Reading a nanobody interface through its mutants

The target is a 4'-phosphopantetheinyl transferase superfamily protein from an Oscillospiraceae bacterium: MNNIKVYITNFDDYTGSKELVFSMAKKYCNEFSVERPDKIIRNNHGKPFFSGRDDLFFSLSHSGDYVGIAFSQNNVGFDIQVHRKQNYNRIAKRFFSSSEYSFVEQKGEIAFFDIWSAKESYVKYIGQGLSFGLDNFSVISDGRIKKIVNGVFLTKLDFLKNYSIFVSSECESPILYEILI

The starting nanobody, numbered sequentially along its chain, is: QVQLVESGGGSVQAGGSLRLSCAASGQTPRLAWMGWFRQAPGKEREGVAALTPGGDSTYYADSVKGRFTVSLDNAKNTVYLQMNSLKPEDTALYYCAASQLYGSFWYSPILYDYWGQGTQVTVSA

Backbone model:
Amino acid sequence: MNNIKVYITNFDDYTGSKELVFSMAKKYCNEFSVERPDKIIRNNHGKPFFSGRDDLFFSLSHSGDYVGIAFSQNNVGFDIQVHRKQNYNRIAKRFFSSSEYSFVEQKGEIAFFDIWSAKESYVKYIGQGLSFGLDNFSVISDGRIKKIVNGVFLTKLDFLKNYSIFVSSECESPILYEILI
Amino acid sequence: QVQLVESGGGSVQAGGSLRLSCAASGQTPRLAWMGWFRQAPGKEREGVAALTPGGDSTYYADSVKGRFTVSLDNAKNTVYLQMNSLKPEDTALYYCAASQLYGSFWYSPILYDYWGQGTQVTVSA
């Protein structure tokens, strides 16, 4: 059984990514009876992972006031984005597919951040870094964000006002979350 | 509102070293990226190196990997670029930049909200 859980904490408590990752991994592993990890290393594209583990995955993102880490027993991608004033039409034109760009032009700022965080969670799930490119796929179909892109599940979380939050996963699973003050 | 001020540029012979500094001041928002860009005469501005504040994640252009090191002093709100084994091709105006938009494309200037005025690095043969 795969348990996907997102831990959110204040950015001001964020003193180092490794320390935060291990602290939250301890909580996850205790909750779901998973063996605690030993060491973090990076792949050739810079993605951090737990060395020697094919049963514990994480993805870290931070934006605005928060840092978040998703944990899973299968591969996972995670992104969080605060909604803010941004040159989102220029960015969407540069990085999105034509259908996604049209969607942003029609729907505006929140649609931009939803698409951005969905695409970033997917790219982090794929783990190929900068070589993959955001315009190689679309998360928009029939006027809505897809639930599945190339076999990867996209799940929106909406528990933080003014944030777009997406998780990419191997299977459609309930996604738990916990906000740590 | 964030002001970025670069320093440490100058002239050096090939094989030499320089250390650039970028001090962030003003009302500093929570940033997703801080990094260095460069622009040689007649060329496009290109990403050199970047890091995520508070994290261990650092990223480098292939042309500088192994020679340049980016680092952050959180106490001073200052990002550094240590440039070793400098080549004439490294001659450029170097910019510090910062972004509030988290994403995988650290090297793309369009994603950066704040820019310094630049510091010149000249590497003679």

However plausible they look, the structures and binding effects here are computed predictions, not measurements.

Is the S57R, Y107W, L111F mutant a stronger binder than the starting design? No, it is predicted to be weaker. In CDR2, Ser57 hydrogen-bonds to the target's Arg42, whereas arginine only grazes Arg42 and Lys124, and the binder's Asp56 loses its bond to target Ser17. In CDR3, the larger rings keep the same target partners: Leu130 for position 107, and Ile91, Phe95 and Trp116 for 111. The lost bonds may matter, but no substitution is isolated.

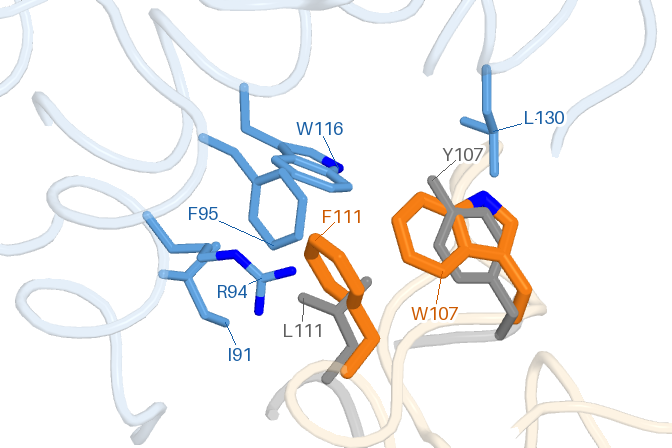
L111F and Y107W beside target Ile91, Phe95, Trp116 and Leu130, with old side chains gray, new ones orange and target residues blue. In every panel, a dashed line is a polar contact in that particular model; a bond that most other predictions lack is treated as absent in the text.

Is the W106L, Y107L, D113N mutant worse at binding than the current lead, still the starting design? Yes, it is predicted to be worse. The binder's Trp106 and Tyr107 both rest against target Leu130, and the smaller leucines all but abandon it. Asn113 trades a salt bridge with target Arg84 for a hydrogen bond to Gln86. Either loss could contribute.

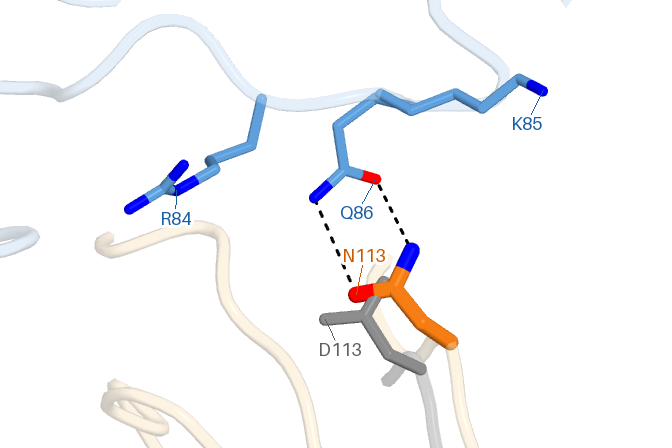
D113N with target Arg84, Lys85 and Gln86.

How would G54R, S57H and L101Y change the binder's engagement with the target? They weaken it greatly in the prediction. Arg54 reaches target Tyr14, Thr15 and Gly16, where glycine had no lasting contact, and His57 keeps a bond to Arg42. But Leu101 lay against target Phe113 and Trp116, and tyrosine keeps only Phe113, while the binder's Tyr102 loses its backbone bond to Trp116. Perhaps the ring is too bulky here, though all three changes remain suspects.

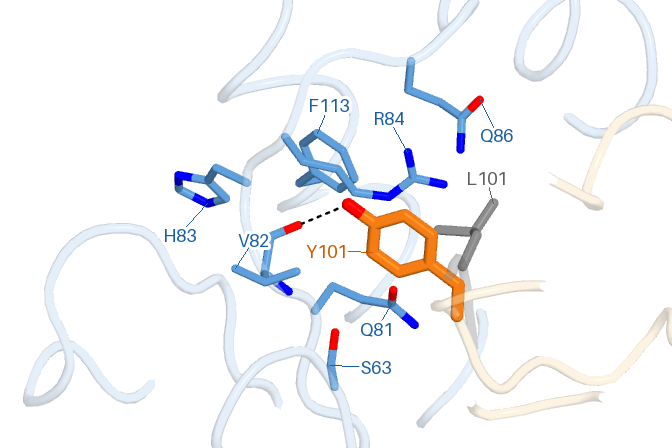
L101Y among target residues including Gln81, Arg84 and Phe113.

Is this a worse binder after R30G? Yes, it is expected to bind worse. Arg30, in CDR1, lies against target Phe11 and Gly64 and forms salt bridges with Asp12 and Asp65. Glycine merely brushes Gly64. These acidic loops seem to favor a long, positive side chain.

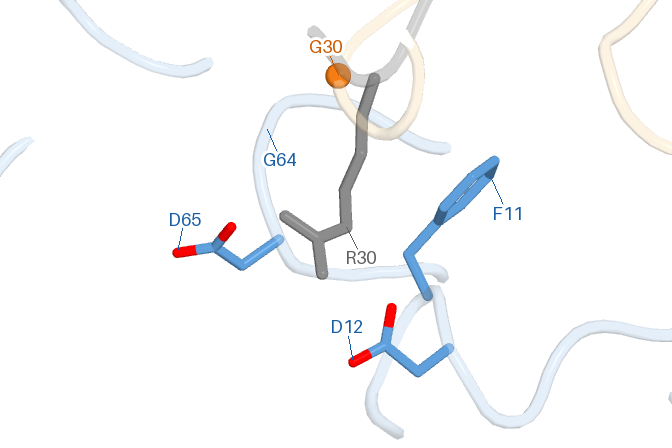
R30G with target Phe11, Asp12, Gly64 and Asp65.

Judge the L31I, G54Y, D113T mutant: does binding drop? Yes, predicted binding drops. Leu31 hardly meets the target, and isoleucine does no more. Tyr54 gains contact with target Tyr14 and Thr15, including a hydrogen bond to the Tyr14 backbone. Uncharged Thr113, however, gives up the salt bridge to target Arg84, and the binder's Gln100 stops leaning on that arginine. Those losses may outweigh the gain.

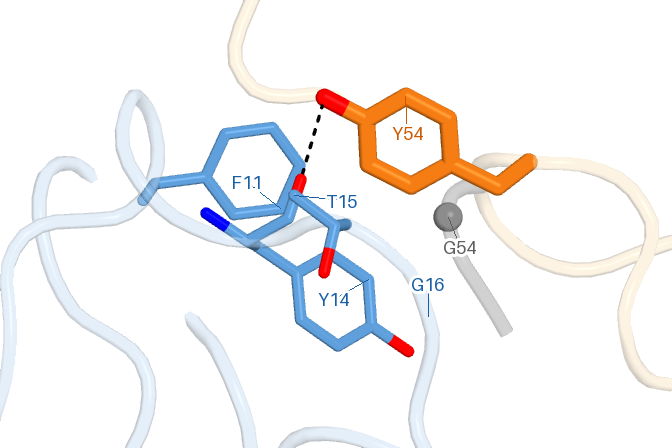
G54Y with target Phe11, Tyr14, Thr15 and Gly16.

If L31E went into the binder, would the complex be more or less stable? Less stable, by prediction. Both leucine and glutamate only skim target Phe11 and His62, so direct contacts explain little. Elsewhere, salt bridges disappear between binder Arg30 and target Asp65, and between binder Asp113 and target Arg84. A negative charge next to Arg30 may disturb its pairing with the target.

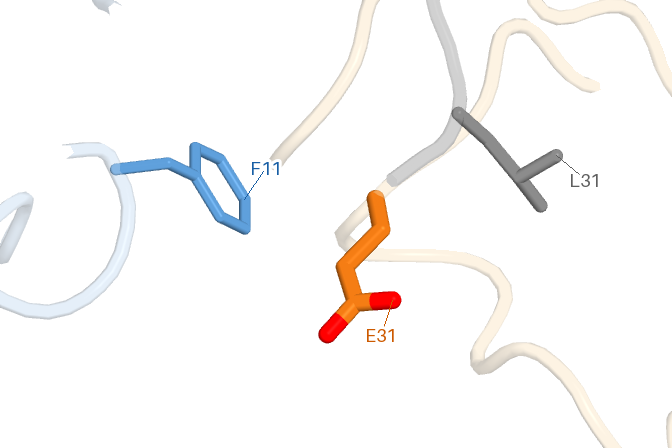
L31E beside target Phe11.

Is the S57K mutant a stronger binder than the current lead? Yes, it is predicted to be stronger. Its own contacts do not say why: lysine loses serine's bond to target Arg42 and sits near another positive charge, target Lys124. Its CDR2 neighbors, though, find new holds. Thr52 hydrogen-bonds to target Tyr14, Pro53 rests against it, and the Gly54 backbone bonds to Ser17 as Asp56 lets go. The benefit may come from resettling the loop. S57K is carried forward into the current lead.

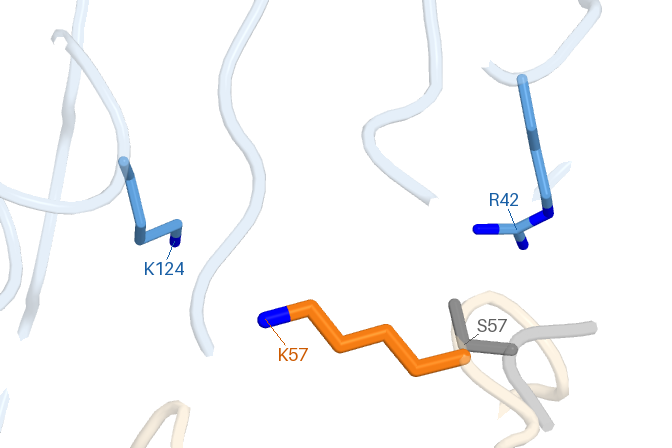
S57K with target Arg42 and Lys124.

Is the P53R, G54F, S108H mutant worse at binding than this new lead? No, it is predicted to be better. Phe54 keeps a backbone bond to target Ser17 and nestles among Phe11, Tyr14, Gly16, Ser17, His62 and Val67, filling space that glycine cannot. Arg53 retains proline's contact with target Phe11 but leaves Tyr14. In CDR3, His108 keeps serine's contact with target Phe95 and adds packing and a hydrogen bond with Arg94. The buried phenyl ring is an attractive explanation, but the credit cannot be divided. All three substitutions join the current lead.

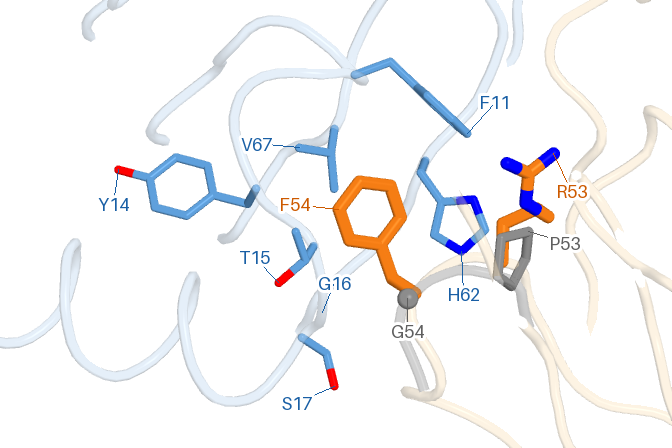
G54F and P53R with target Phe11, Tyr14, Ser17, His62 and Val67.

How would D56T change engagement with the target? It weakens predicted engagement sharply. In the current lead, Asp56 hydrogen-bonds to target His62, lies against Leu60 and makes a backbone-mediated bond with Arg42. Threonine holds none of these, and the binder's Arg53 also leaves target Phe11. The carboxylate probably helps anchor CDR2 against these strands in a way that a branched, neutral side chain cannot.

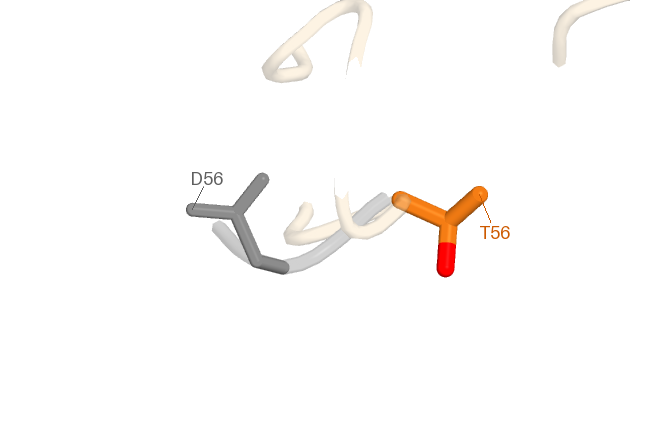
D56T, with the old binder laid onto the new pose and no target residue near enough to draw.

Is this a worse binder after L31A, D56T and L101N? Yes, it is predicted to bind far worse. The mutant cannot be placed reliably on the target, so its contacts are unknown. Leu31 had no persistent partner, Asp56 held target Arg42, Leu60 and His62, and Leu101 offered a nonpolar surface to target Trp116. Since D56T alone is already very costly, we learn little about the other two.

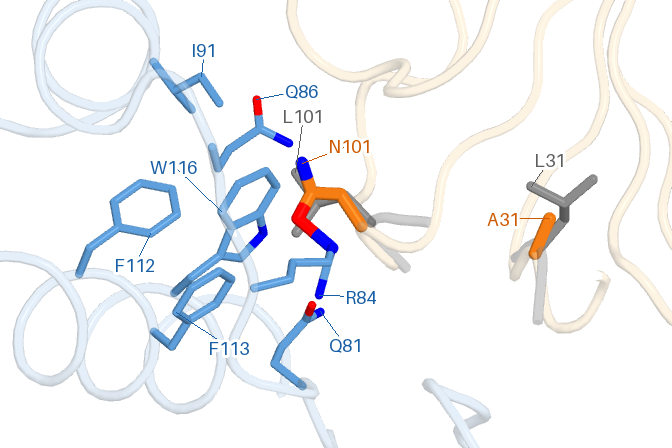
L101N and L31A, shown with target residues including Ile91, Phe113 and Trp116.

Judge the S104K mutant: does binding drop? Yes, it drops in the prediction. Ser104, in CDR3, holds target Glu120 through both side-chain and backbone hydrogen bonds. You might expect lysine to pair with that glutamate, but it reaches instead to the target backbone at Gly129 and Phe132 and lies along Leu130. A short hydroxyl side chain apparently fits better than a long, charged one.

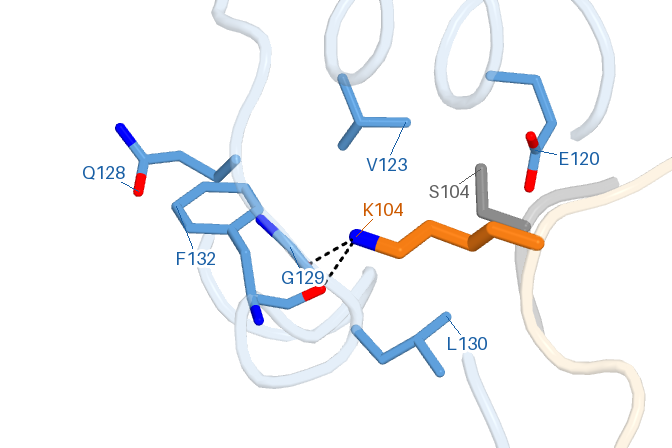
S104K with target Glu120, Gly129, Leu130 and Phe132.

With Y102D in the binder, would the complex be more or less stable? It is computed to be less stable. Tyr102, in CDR3, lies over target Ser61 and His62 and hydrogen-bonds to the Leu60 backbone. Aspartate loses these interactions but keeps the backbone bonds to target Gln81 and Trp116, and gains a hydrogen bond to Ser61 and a salt bridge with Lys124. It also approaches the target's negative Asp79. Lost ring packing, perhaps compounded by repulsion, seems to outweigh the gains.

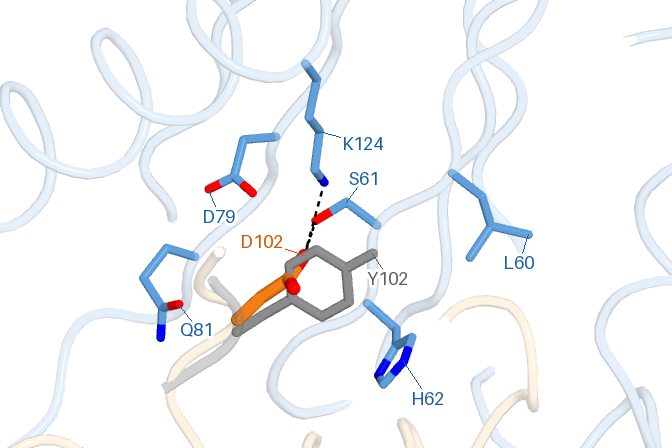
Y102D with target Leu60, Ser61, His62, Asp79 and Lys124.

Is the F54Y, Y59W, I110Q mutant a stronger binder than the current lead? No, it is predicted to be weaker. Tyr54 reaches target Leu20 and bonds to the Thr15 backbone, but loses phenylalanine's contacts with Tyr14 and Gly16 and its backbone bond to Ser17. Trp59 gives up a faint touch on target His45, and Gln110 shifts from isoleucine's target partner, Arg90, to Arg94 and Phe95. The added hydroxyl may reseat the ring at 54 unfavorably, although its effect is not isolated.

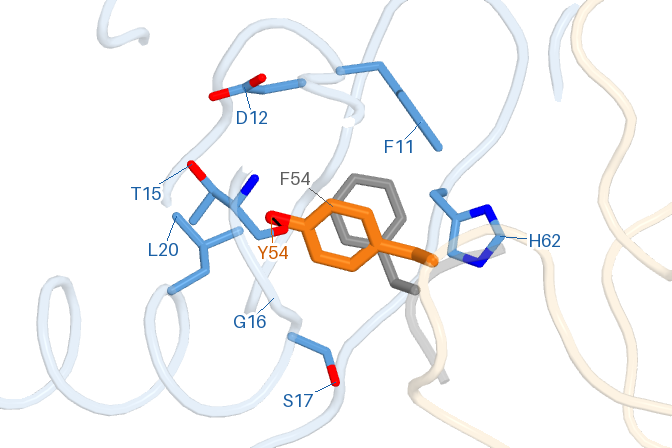
F54Y with target Phe11, Thr15, Ser17, Leu20 and His62.

Is the Y102S mutant worse at binding the target? Yes, it is predicted to be worse. Serine keeps the backbone bonds to target Gln81 and Trp116 and adds hydrogen bonds to Asp79, Gln81 and the Ile80 backbone. Like aspartate, though, it loses the packing over Ser61 and His62 and the bond to Leu60. Serine is uncharged, so repulsion cannot explain both results; the missing tyrosine ring and its reach are the likelier common cause.

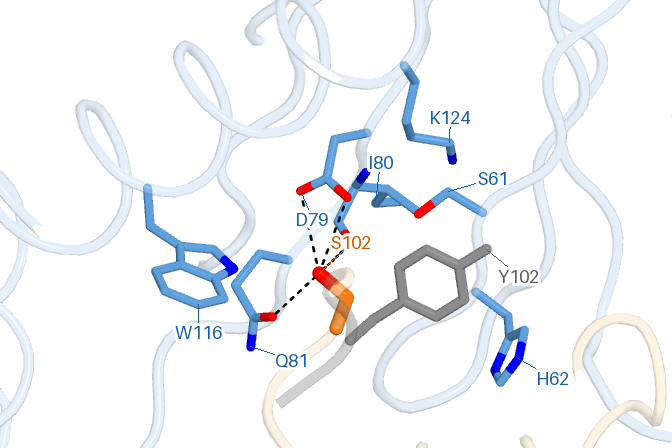
Y102S with target Ser61, His62, Asp79, Ile80 and Gln81.

How would D113N change engagement with the target? It leaves predicted engagement about unchanged. In the current lead, Asp113 no longer has a steady salt bridge with target Arg84 and only grazes Gln86. Asparagine hydrogen-bonds to Gln86, while the binder's Gln100 loses its hold on Arg84. The charge at 113 seems dispensable in this setting, but the substitution is not kept.

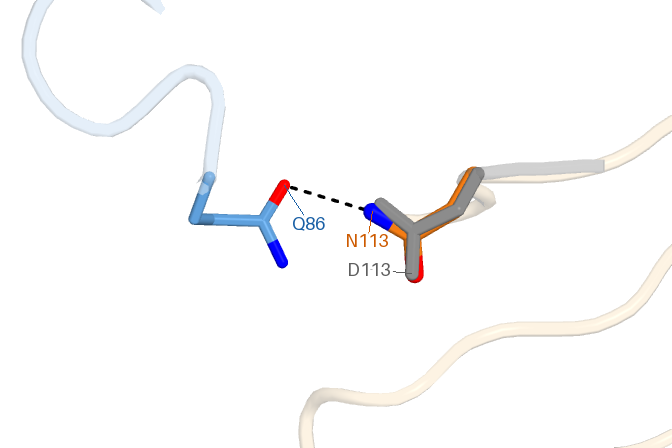
D113N beside target Gln86.

Is this a worse binder after R30S, R53I and D113Y? Yes, it is expected to bind worse. Ser30 touches target Arg84 but surrenders arginine's salt bridge with Asp12 and its contacts with Phe11 and Gly64. Ile53 keeps contact with target Phe11, and Tyr113 spreads over Lys85, Gln86 and Asn87. Losing Arg30 is a plausible cause, given the result for R30G alone.

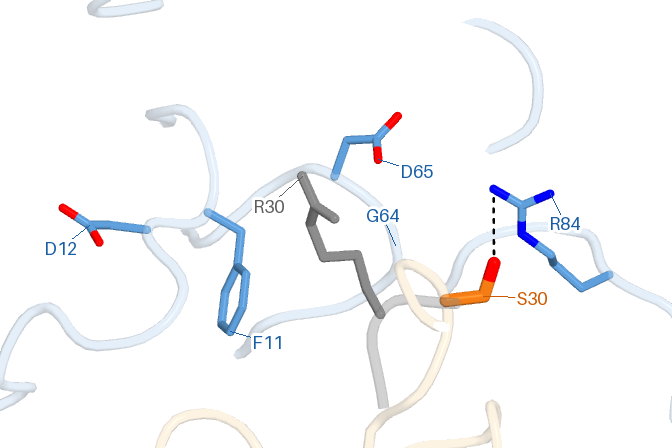
R30S with target Phe11, Asp12, Gly64, Asp65 and Arg84.

The best design overall carries P53R, G54F, S57K and S108H. It is predicted to bind far better than the start, with a confidently modelled interface: QVQLVESGGGSVQAGGSLRLSCAASGQTPRLAWMGWFRQAPGKEREGVAALTRFGDKTYYADSVKGRFTVSLDNAKNTVYLQMNSLKPEDTALYYCAASQLYGSFWYHPILYDYWGQGTQVTVSA

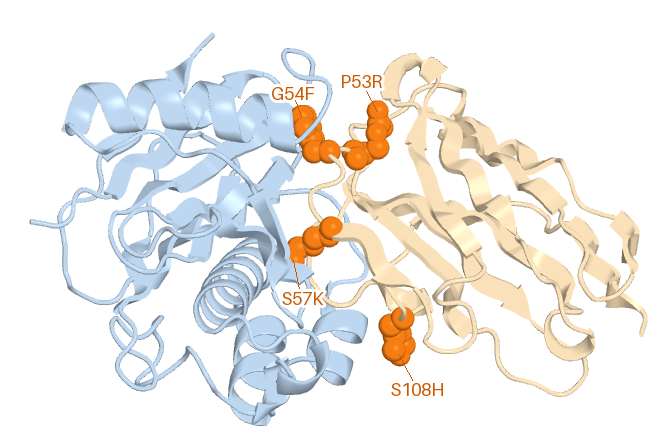
The whole final complex, target pale blue and binder pale orange, with side chains that differ from the start as orange spheres.

So what does this target want from a binder? In CDR1, the predictions favor a long, positive Arg30 facing target Asp12. In CDR2, they favor Asp56 as an anchor at target His62, and lysine at 57, probably for its effect on the loop. They also favor Phe54, in the hollow lined by target Phe11, Tyr14 and Val67, together with Arg53 and CDR3's His108, though these three are supported only as a group.

In CDR3, they favor the aromatic Tyr102 over target Ser61 and His62, and the small, hydrogen-bonding Ser104 at Glu120. Nonpolar side chains cover the target's helices: binder Leu101 and Leu111 meet Trp116, Phe105 meets Phe95 and Leu134, and Trp106 and Tyr107 meet Leu130, although none of these binder positions is tested alone.

The predictions argue against stripping away Arg30, putting glutamate at 31 or threonine at 56, shrinking Tyr102, or lengthening Ser104 to lysine. At positions 102 and 104, new hydrogen bonds do not make up for losing a side chain that already fits.